# Substitutions in a minibinder against a DUF1488 domain-containing protein

The target is a DUF1488 domain-containing protein from Methylobacteriaceae.

Target sequence: MSETIQDDFARYTFTVYPPPVPGLPWLSVCIGPDGYVLDSEAFATQAEAMTVTQKAQEVLLASIVRKCRRPADALMH

Starting binder, the first reference: MKKLIKEIEELYEFLVTIAPYIDKLPPKNKVKDDFIDLIVHFPMLQKMFNRYKLKGITKEELEFIYSWLEVLDEMAEKLIKKVEKELKKLLQ

This is the structural model for those sequences.
């Protein structure tokens, strides 16, 4: 894996936030390179939030890798 | 539902207003973490309101969101007190 792929992926932050009080949802959160929250999704359980967070990381990494291997496709979005 | 949306928008605008002052704090200051812990709720709340505009909202859903906002209001109140305290230290 090239340093460019790892650097680009590392600019994103994926975190699971516990509910601030019982009864509120767990949050799966993605923060982008500019520091803005790109996505926040609510789940009833920690396990669901962690599973979705892991899948989101895998999807992003695959997208970055695909962009590097097929520059023409990445430019055509 | 219009009143609830307005309350959530006002809280979000408050957080946006104080963000530059939080940015001036040292990188490891826990106030920055407290700010993020609060702000991460708002994209999900926005999604829920967009969905409810199309489908409507039940009384139970409305009560749930009001209880959620109550918690966020408490977190925001605690946050502003910490921000004031930390900024006072910097102006010392």
């Amino acid at each position: 894996m090239s340093e460019t792929i790892q650097d680009d992926f590392a600019r994103y932050t994926f975190t699971v936030y516990p509910p601030p009080v019982p009864g509120l949802p767990w949050l799966s959160v993605c923060i982008g390179p500019d520091g803005y929250v790109l996505d926040s999704e609510a789940f009833a359980t920690q396990a669901e939030a962690m599973t979705v967070t892991q899948k989101a990381q895998e999807v992003l990494l695959a997208s970055i890798v695909r962009k590097c291997r097929r520059p023409a496709d990445a430019l055509m979005h | 539902m219009k009143k609830l949306i307005k309350e959530i928008e006002e809280l979000y605008e408050f957080l946006v207003t104080i963000a530059p002052y939080i940015d001036k704090l040292p990188p490891k200051n826990k106030v920055k973490d407290d700010f993020i812990d609060l702000i991460v709720h708002f994209p999900m709340l926005q999604k829920m309101f967009n969905r409810y505009k199309l489908k409507g909202i039940t009384k139970e859903e409305l009560e749930f969101i009001y209880s959620w906002l109550e918690v966020l209001d408490e977190m925001a109140e605690k946050l502003i007190k910490k921000v004031e305290k930390e900024l006072k230290k910097l102006l010392q």

Every structure and outcome here is a computed prediction, with no laboratory measurement behind it.

## Candidate 1

V40A, P43V and M44Y in binder helix 2 are predicted to weaken binding greatly. In the reference, V40 meets target Y17 and V29, P43 meets target V37 and S40, and M44 lies along target S40 to A42. The candidate has no reliable pose, so the cause is unresolved.

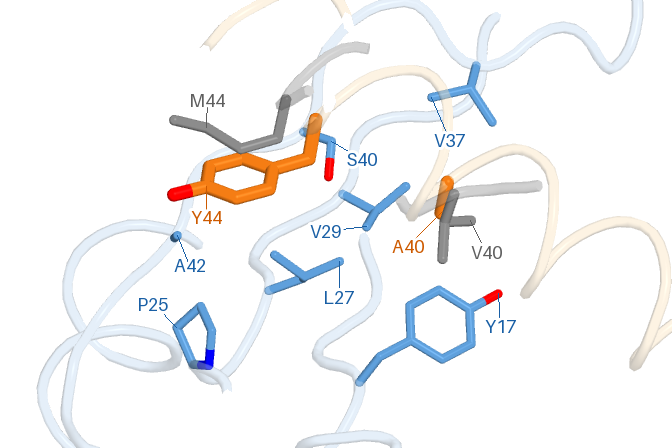
V40A and M44Y with target Y17, V29, S40 and A42, showing old side chains in gray, new ones in orange and target residues in blue. The close-ups each come from a single predicted structure, whose polar contacts are dashed; the text counts only contacts that most of the models share.

## Candidate 2

With D37E, H41L and V71L, predicted affinity falls sharply. Binder D37 only grazes target Y17, whereas H41 contacts target P20 and L27, and V71, in helix 3, sits against the target loop at P20, V21 and L24. Leucine may fit these sites poorly, but no dependable pose emerges.

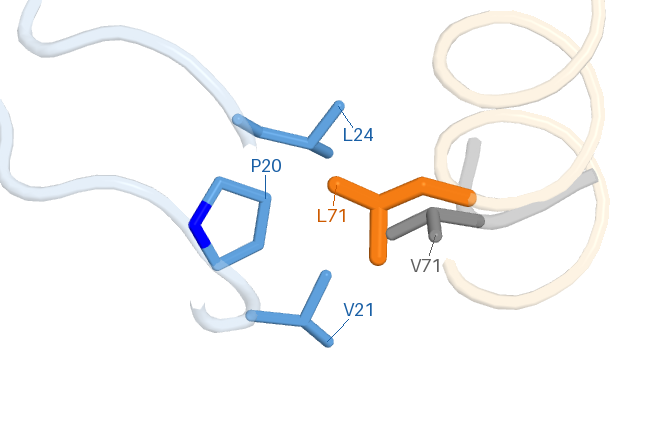
V71L laid onto the reference pose, with target P20, V21 and L24.

## Candidate 3

M44W, K47D and F64L are strongly disfavored by the calculation. Binder K47 forms salt bridges with target D39 and E41, which aspartate would probably repel. Tryptophan adds bulk near target A42, and leucine removes a ring from target L24. The new contacts are uncertain.

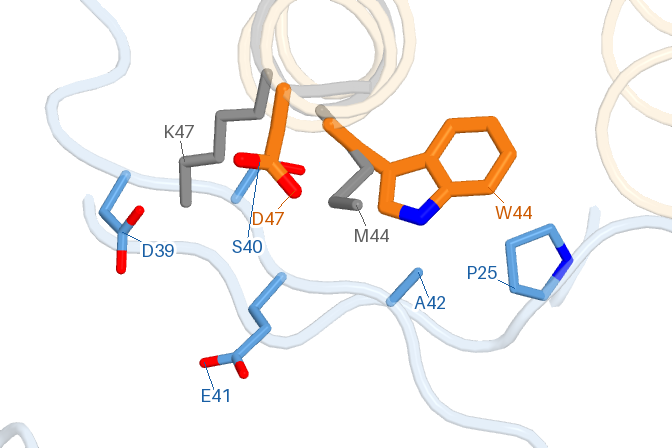
M44W and K47D with target D39, S40, E41 and A42.

## Candidate 4

Predicted binding is much weaker with I39D, V40R and W68L. Binder I39 only brushes target V37, but V40R brings a charge to the nonpolar strand surface at target V29, and W68L takes a broad ring off target L24 and P25. Either could explain why the model cannot place the binder reliably.

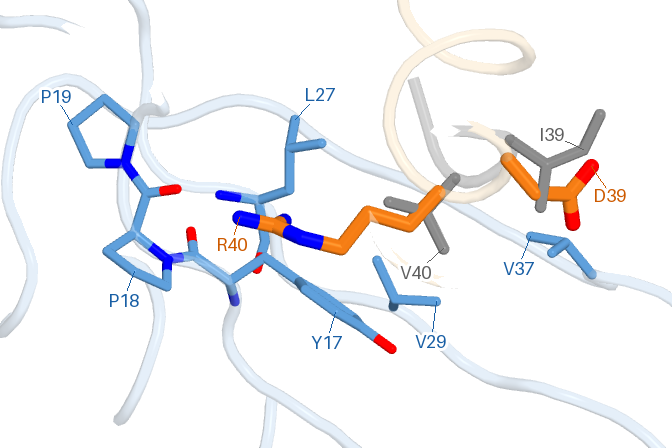
V40R and I39D laid onto the reference pose, with target Y17, V29 and V37.

## Candidate 5

M44Y, S67M and W68Y are predicted to strengthen binding, and all are carried into the new reference. Binder Y44 keeps target S40 and A42, trades E41 for L27, and adds a backbone hydrogen bond to S40. M67 reaches target L24, where serine had no stable contact, while Y68 preserves the contacts with target L24 and P25. Broader hydrophobic coverage may explain the gain. M44Y also appeared in candidate 1, so its companions evidently matter.

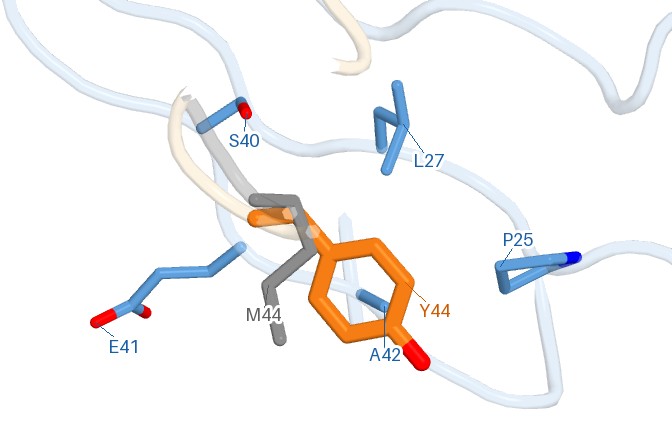
M44Y with target L27, S40, E41 and A42.

## Candidate 6

D37N, H41N and E60R are predicted to diminish binding severely, leaving no trustworthy pose. Binder D37 and E60 have little or no target contact, so the clearest risk is losing the H41 ring from target P20 and L27.

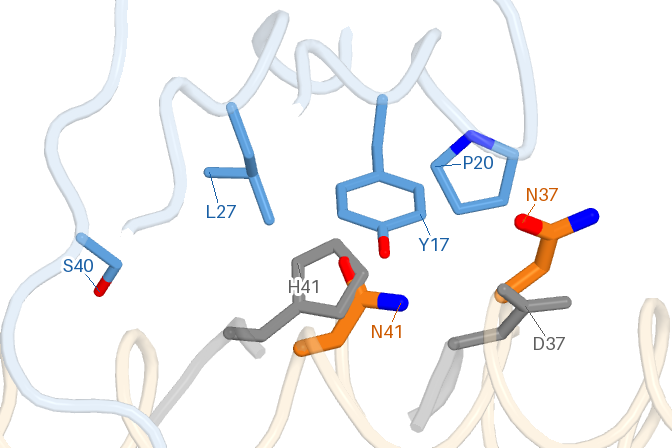
H41N and D37N with target Y17, P20 and L27.

## Candidate 7

Predicted affinity drops steeply with I39P, V71P and M75F. Binder V71 and M75 both rest against target P20, while I39 is peripheral. Proline lacks the amide hydrogen that helices use, so the new prolines may distort both main binding helices. No pose is secure enough to check this.

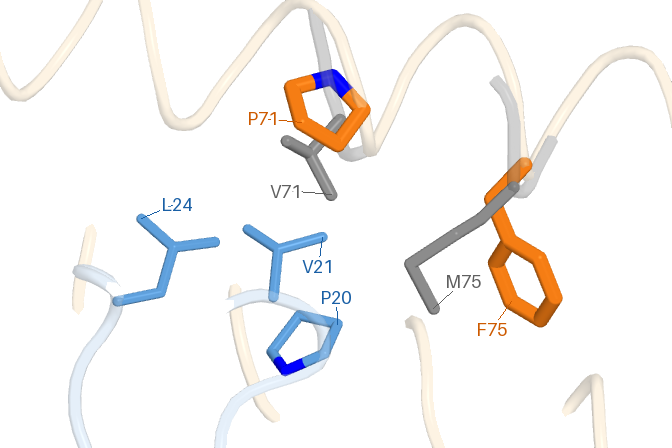
V71P and M75F laid onto the reference pose, with target P20, V21 and L24.

## Candidate 8

The calculation heavily disfavors I39T, K47F and F64M. Phenylalanine cannot reproduce binder K47's salt bridge with target D39 or its hydrogen bond to the target S40 backbone. Methionine replaces a rigid ring at target L24 with a flexible chain. With the pose unresolved, these losses cannot be ranked.

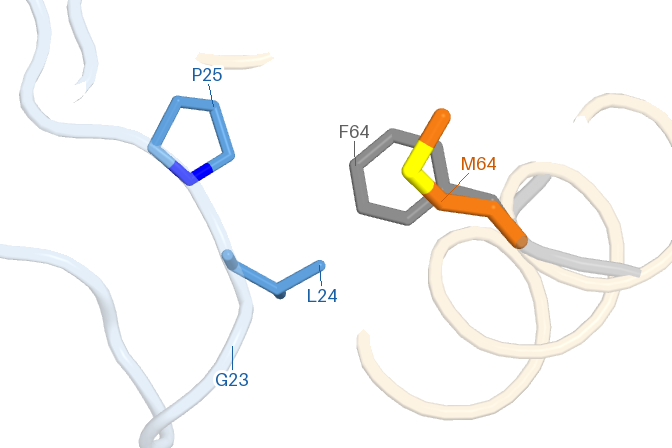
F64M laid onto the reference pose, with target G23, L24 and P25.

## Candidate 9

V40L, F64L and V71A make predicted binding far weaker. Binder V40 now sits among target Y17, L27 and V29, where leucine may be too long. The other substitutions shrink side chains around target L24. The binder finds no convincing placement.

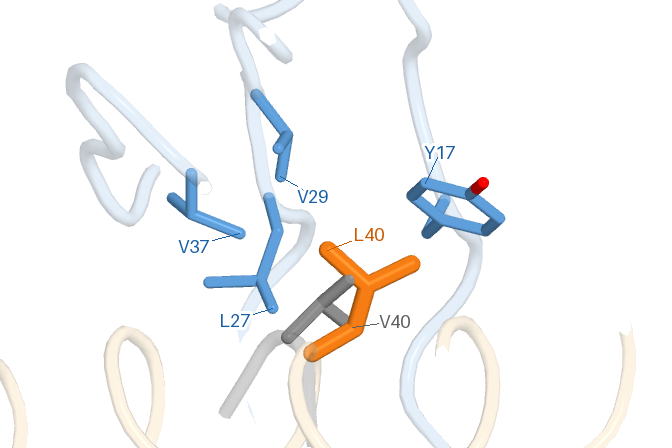
V40L with target Y17, L27 and V29.

## Candidate 10

V40L, F64N and M75K are predicted to weaken binding greatly, again without a reliable pose. Besides possible crowding at target V29, they put an amide beside target L24 and a charge beside target P20, both previously covered by nonpolar side chains.

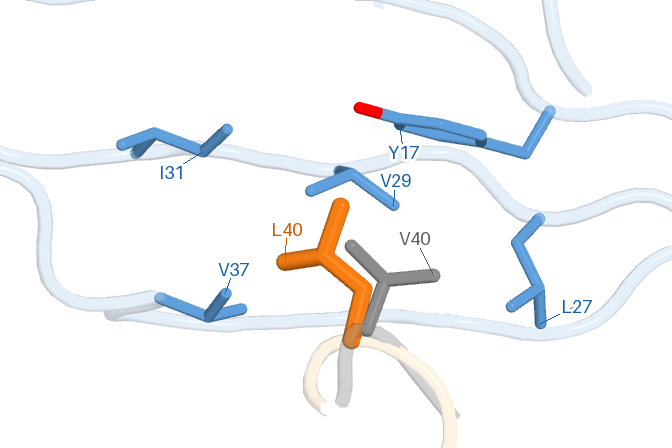
V40L laid onto the reference pose, with target Y17, L27 and V29.

## Candidate 11

With V40D, Y44F and M67L, predicted affinity falls a long way. The changes beside target A42 and L24 are conservative, so a carboxylate against hydrophobic target L27 and V29 is the likelier problem, although the new contacts are unknown.

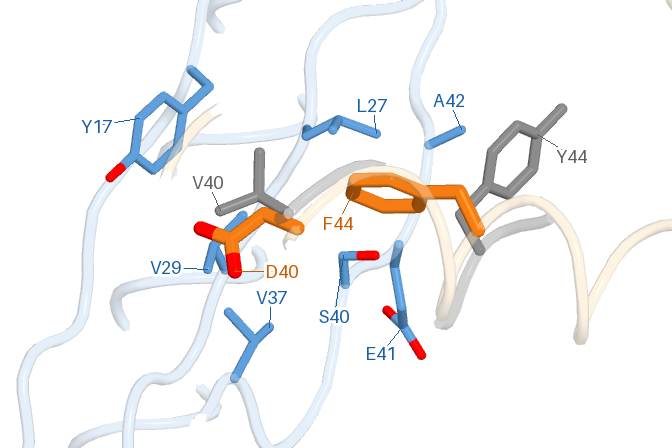
Y44F and V40D laid onto the reference pose, with target L27, V29, S40 and A42.

## Candidate 12

V40I, P43L and Y68E are strongly disfavored by the calculation. The first two add bulk where helix 2 meets target V29 and S40. The third exchanges a ring for a charge on target L24 and P25. Crowding and lost hydrophobic contact are both plausible, but the pose is indeterminate.

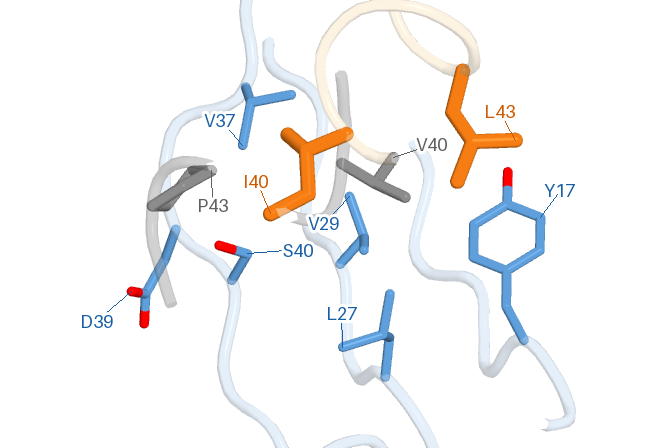
V40I and P43L with target V29, V37, D39 and S40.

## Candidate 13

Predicted binding is much weaker with D37Q, F64M and Y68H. Binder D37 has only marginal contact with target Y17, whereas F64 and Y68 both flank target L24. Replacing these two rings with methionine and the more polar histidine may loosen the hold on that loop. No firm pose results.

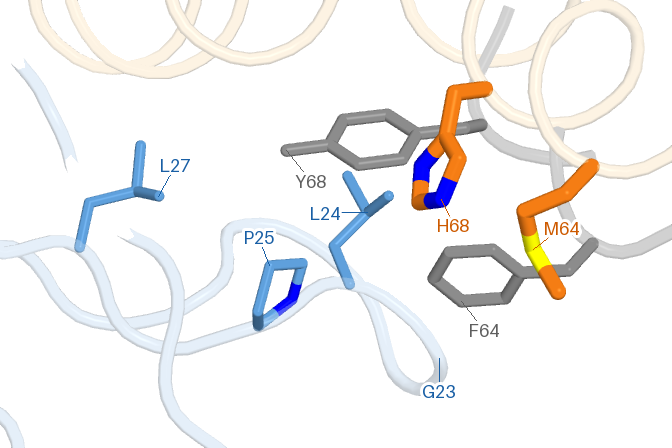
Y68H and F64M with target L24, P25 and L27.

## Candidate 14

P43S, F64W and V71I are predicted to diminish binding. Binder S43 keeps target V37 but loses D39 and S40, W64 only skims target L24, and I71 retains valine's partners. Binder V40 and Y44 also lose their backbone hydrogen bonds to target S40. New contacts from binder D37 to target Y17, and from H41 to the target P18 backbone, apparently do not compensate.

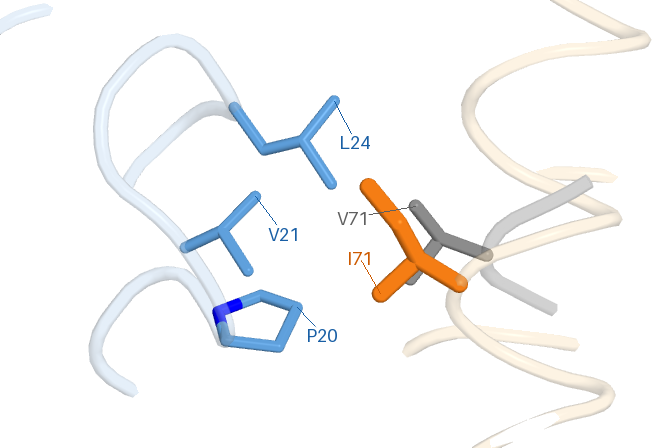
V71I with target P20, V21 and L24.

## Candidate 15

V40S, F64V and M75T are predicted to weaken binding severely. Each shrinks a side chain on a nonpolar patch, at target V29, L24 and P20 respectively, and two add hydroxyls. Reduced hydrophobic burial is a reasonable inference, though there is no dependable pose.

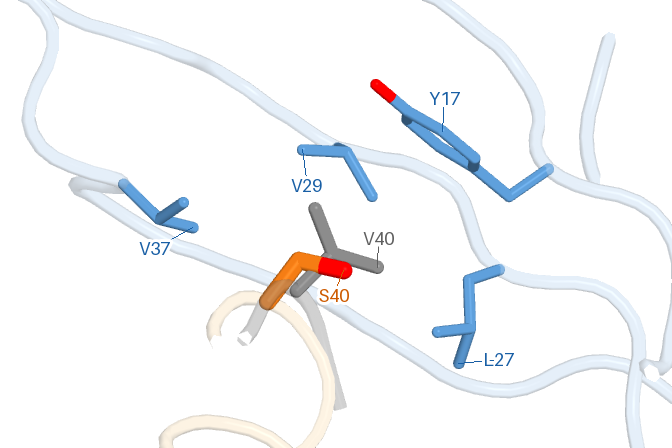
V40S laid onto the reference pose, with target Y17, L27 and V29.

## Candidate 16

Predicted affinity rises with P26K, D37N and V40A, and this candidate becomes the reference. Binder K26, in a loop, has no lasting target contact. N37 settles against target Y17, which aspartate only grazed. A40 gives up target Y17 and L27 but keeps V29 and the backbone hydrogen bond to S40.

Binder D33 now contacts and hydrogen-bonds to target Y17, and I36 reaches target I31, while P43 loses target V37 and D39, and Y44 loses its hydrogen bond. Alanine may let helix 2 reseat toward target Y17. However, V40A and D37N each appeared in a disfavored candidate, so neither can be credited alone.

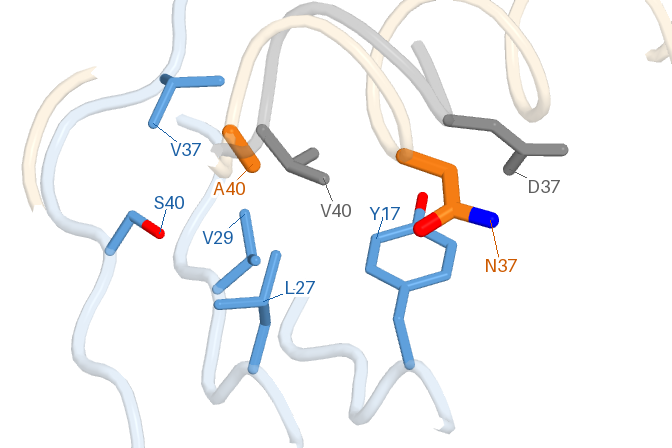
V40A and D37N with target Y17, L27, V29 and S40.

## Candidate 17

Y21R, D23M and I36H are predicted to boost binding, and all enter the reference. In binder helix 1, R21 makes no persistent target contact, but M23 meets target G35 and Y36, which aspartate did not. Binder H36 keeps target Y17 and I31, loses V37, and hydrogen-bonds to the target G35 backbone. Engaging this loop with both a nonpolar chain and a polar ring may account for the gain.

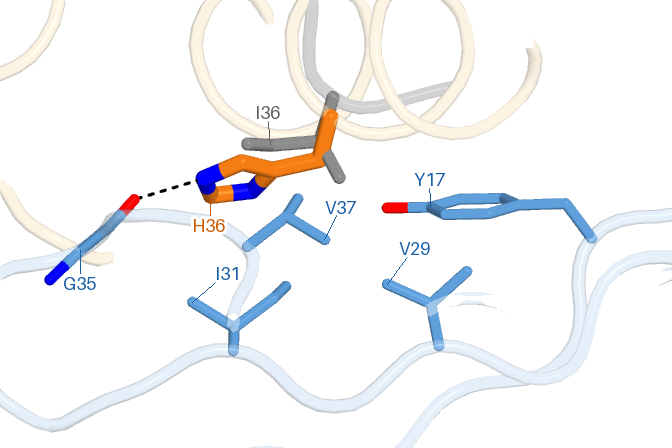
I36H with target Y17, I31, G35 and V37.

## Candidate 18

Predicted binding is weaker with I39A, H41N and E60R. Binder position 39 stays marginal at target V37, and position 60 stays off the interface. N41 loses target P20 and scarcely reaches L27, making the missing histidine ring the likeliest cause. Binder K47 gains a hydrogen bond to the target S40 backbone, evidently too little to compensate.

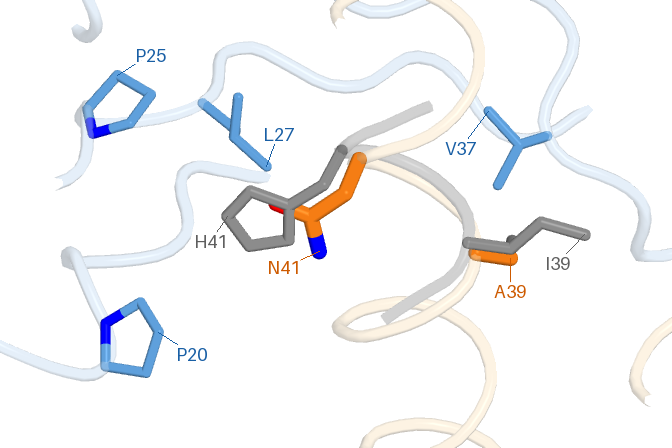
H41N and I39A with target P20, L27 and V37.

## Candidate 19

With M23N, N37Q and Y44R, predicted affinity falls sharply. The pose shifts: binder N23 leaves target G35 and Y36, while Q37 and the unchanged H36 leave target Y17. R44 only brushes target G23, where tyrosine contacted target P25 and A42. Several anchors seem to go at once, and the trigger is not isolated.

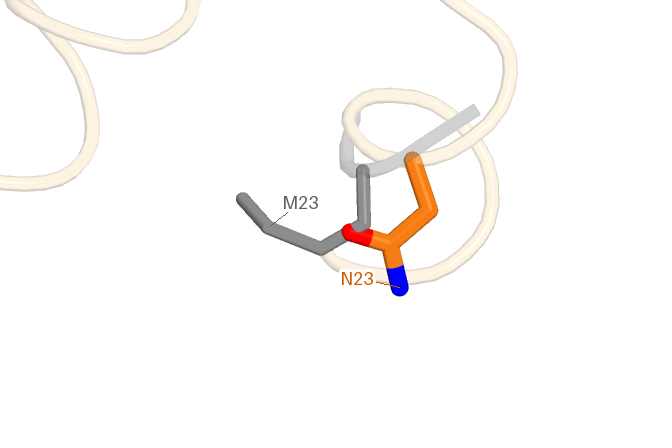
M23N with the reference binder laid onto the new pose, where no target residue is near enough to be drawn.

## Final design

Candidate 17 is the best overall, with a confidently modelled interface and far stronger predicted binding than the start. It carries Y21R, D23M, P26K, I36H, D37N, V40A, M44Y, S67M and W68Y.

Final sequence: MKKLIKEIEELYEFLVTIAPRIMKLKPKNKVKDDFHNLIAHFPYLQKMFNRYKLKGITKEELEFIYMYLEVLDEMAEKLIKKVEKELKKLLQ

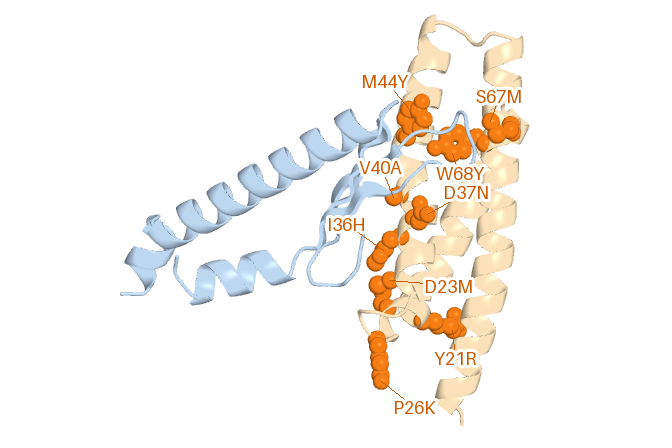
The final complex, with the target in pale blue, the binder in pale orange and side chains that differ from the start as orange spheres.

## What the target wants from a binder

Substitutions always came in threes, so preferences at single positions are inferences. Along the target's strands, the predictions favor a small nonpolar residue at binder position 40, facing target V29 and keeping its backbone hydrogen bond to target S40. They also favor binder H41 against target P20 and L27, P43 at target S40, and Y44 against target P25 and A42.

Around target Y17, the favored set is binder D33, H36 and N37, polar side chains that combine close contact with hydrogen bonding from the first two. Binder A19 and M23 add nonpolar cover at target Y36. The target loop from P20 to P25 is best matched by a hydrophobic helix face: binder F64, M67, Y68, V71 and M75.

The predictions argue against larger or charged residues at binder position 40, new prolines within the helices, charges on the hydrophobic loop, and replacing binder H41, P43 or F64. Every candidate carrying such a change was disfavored by the calculation.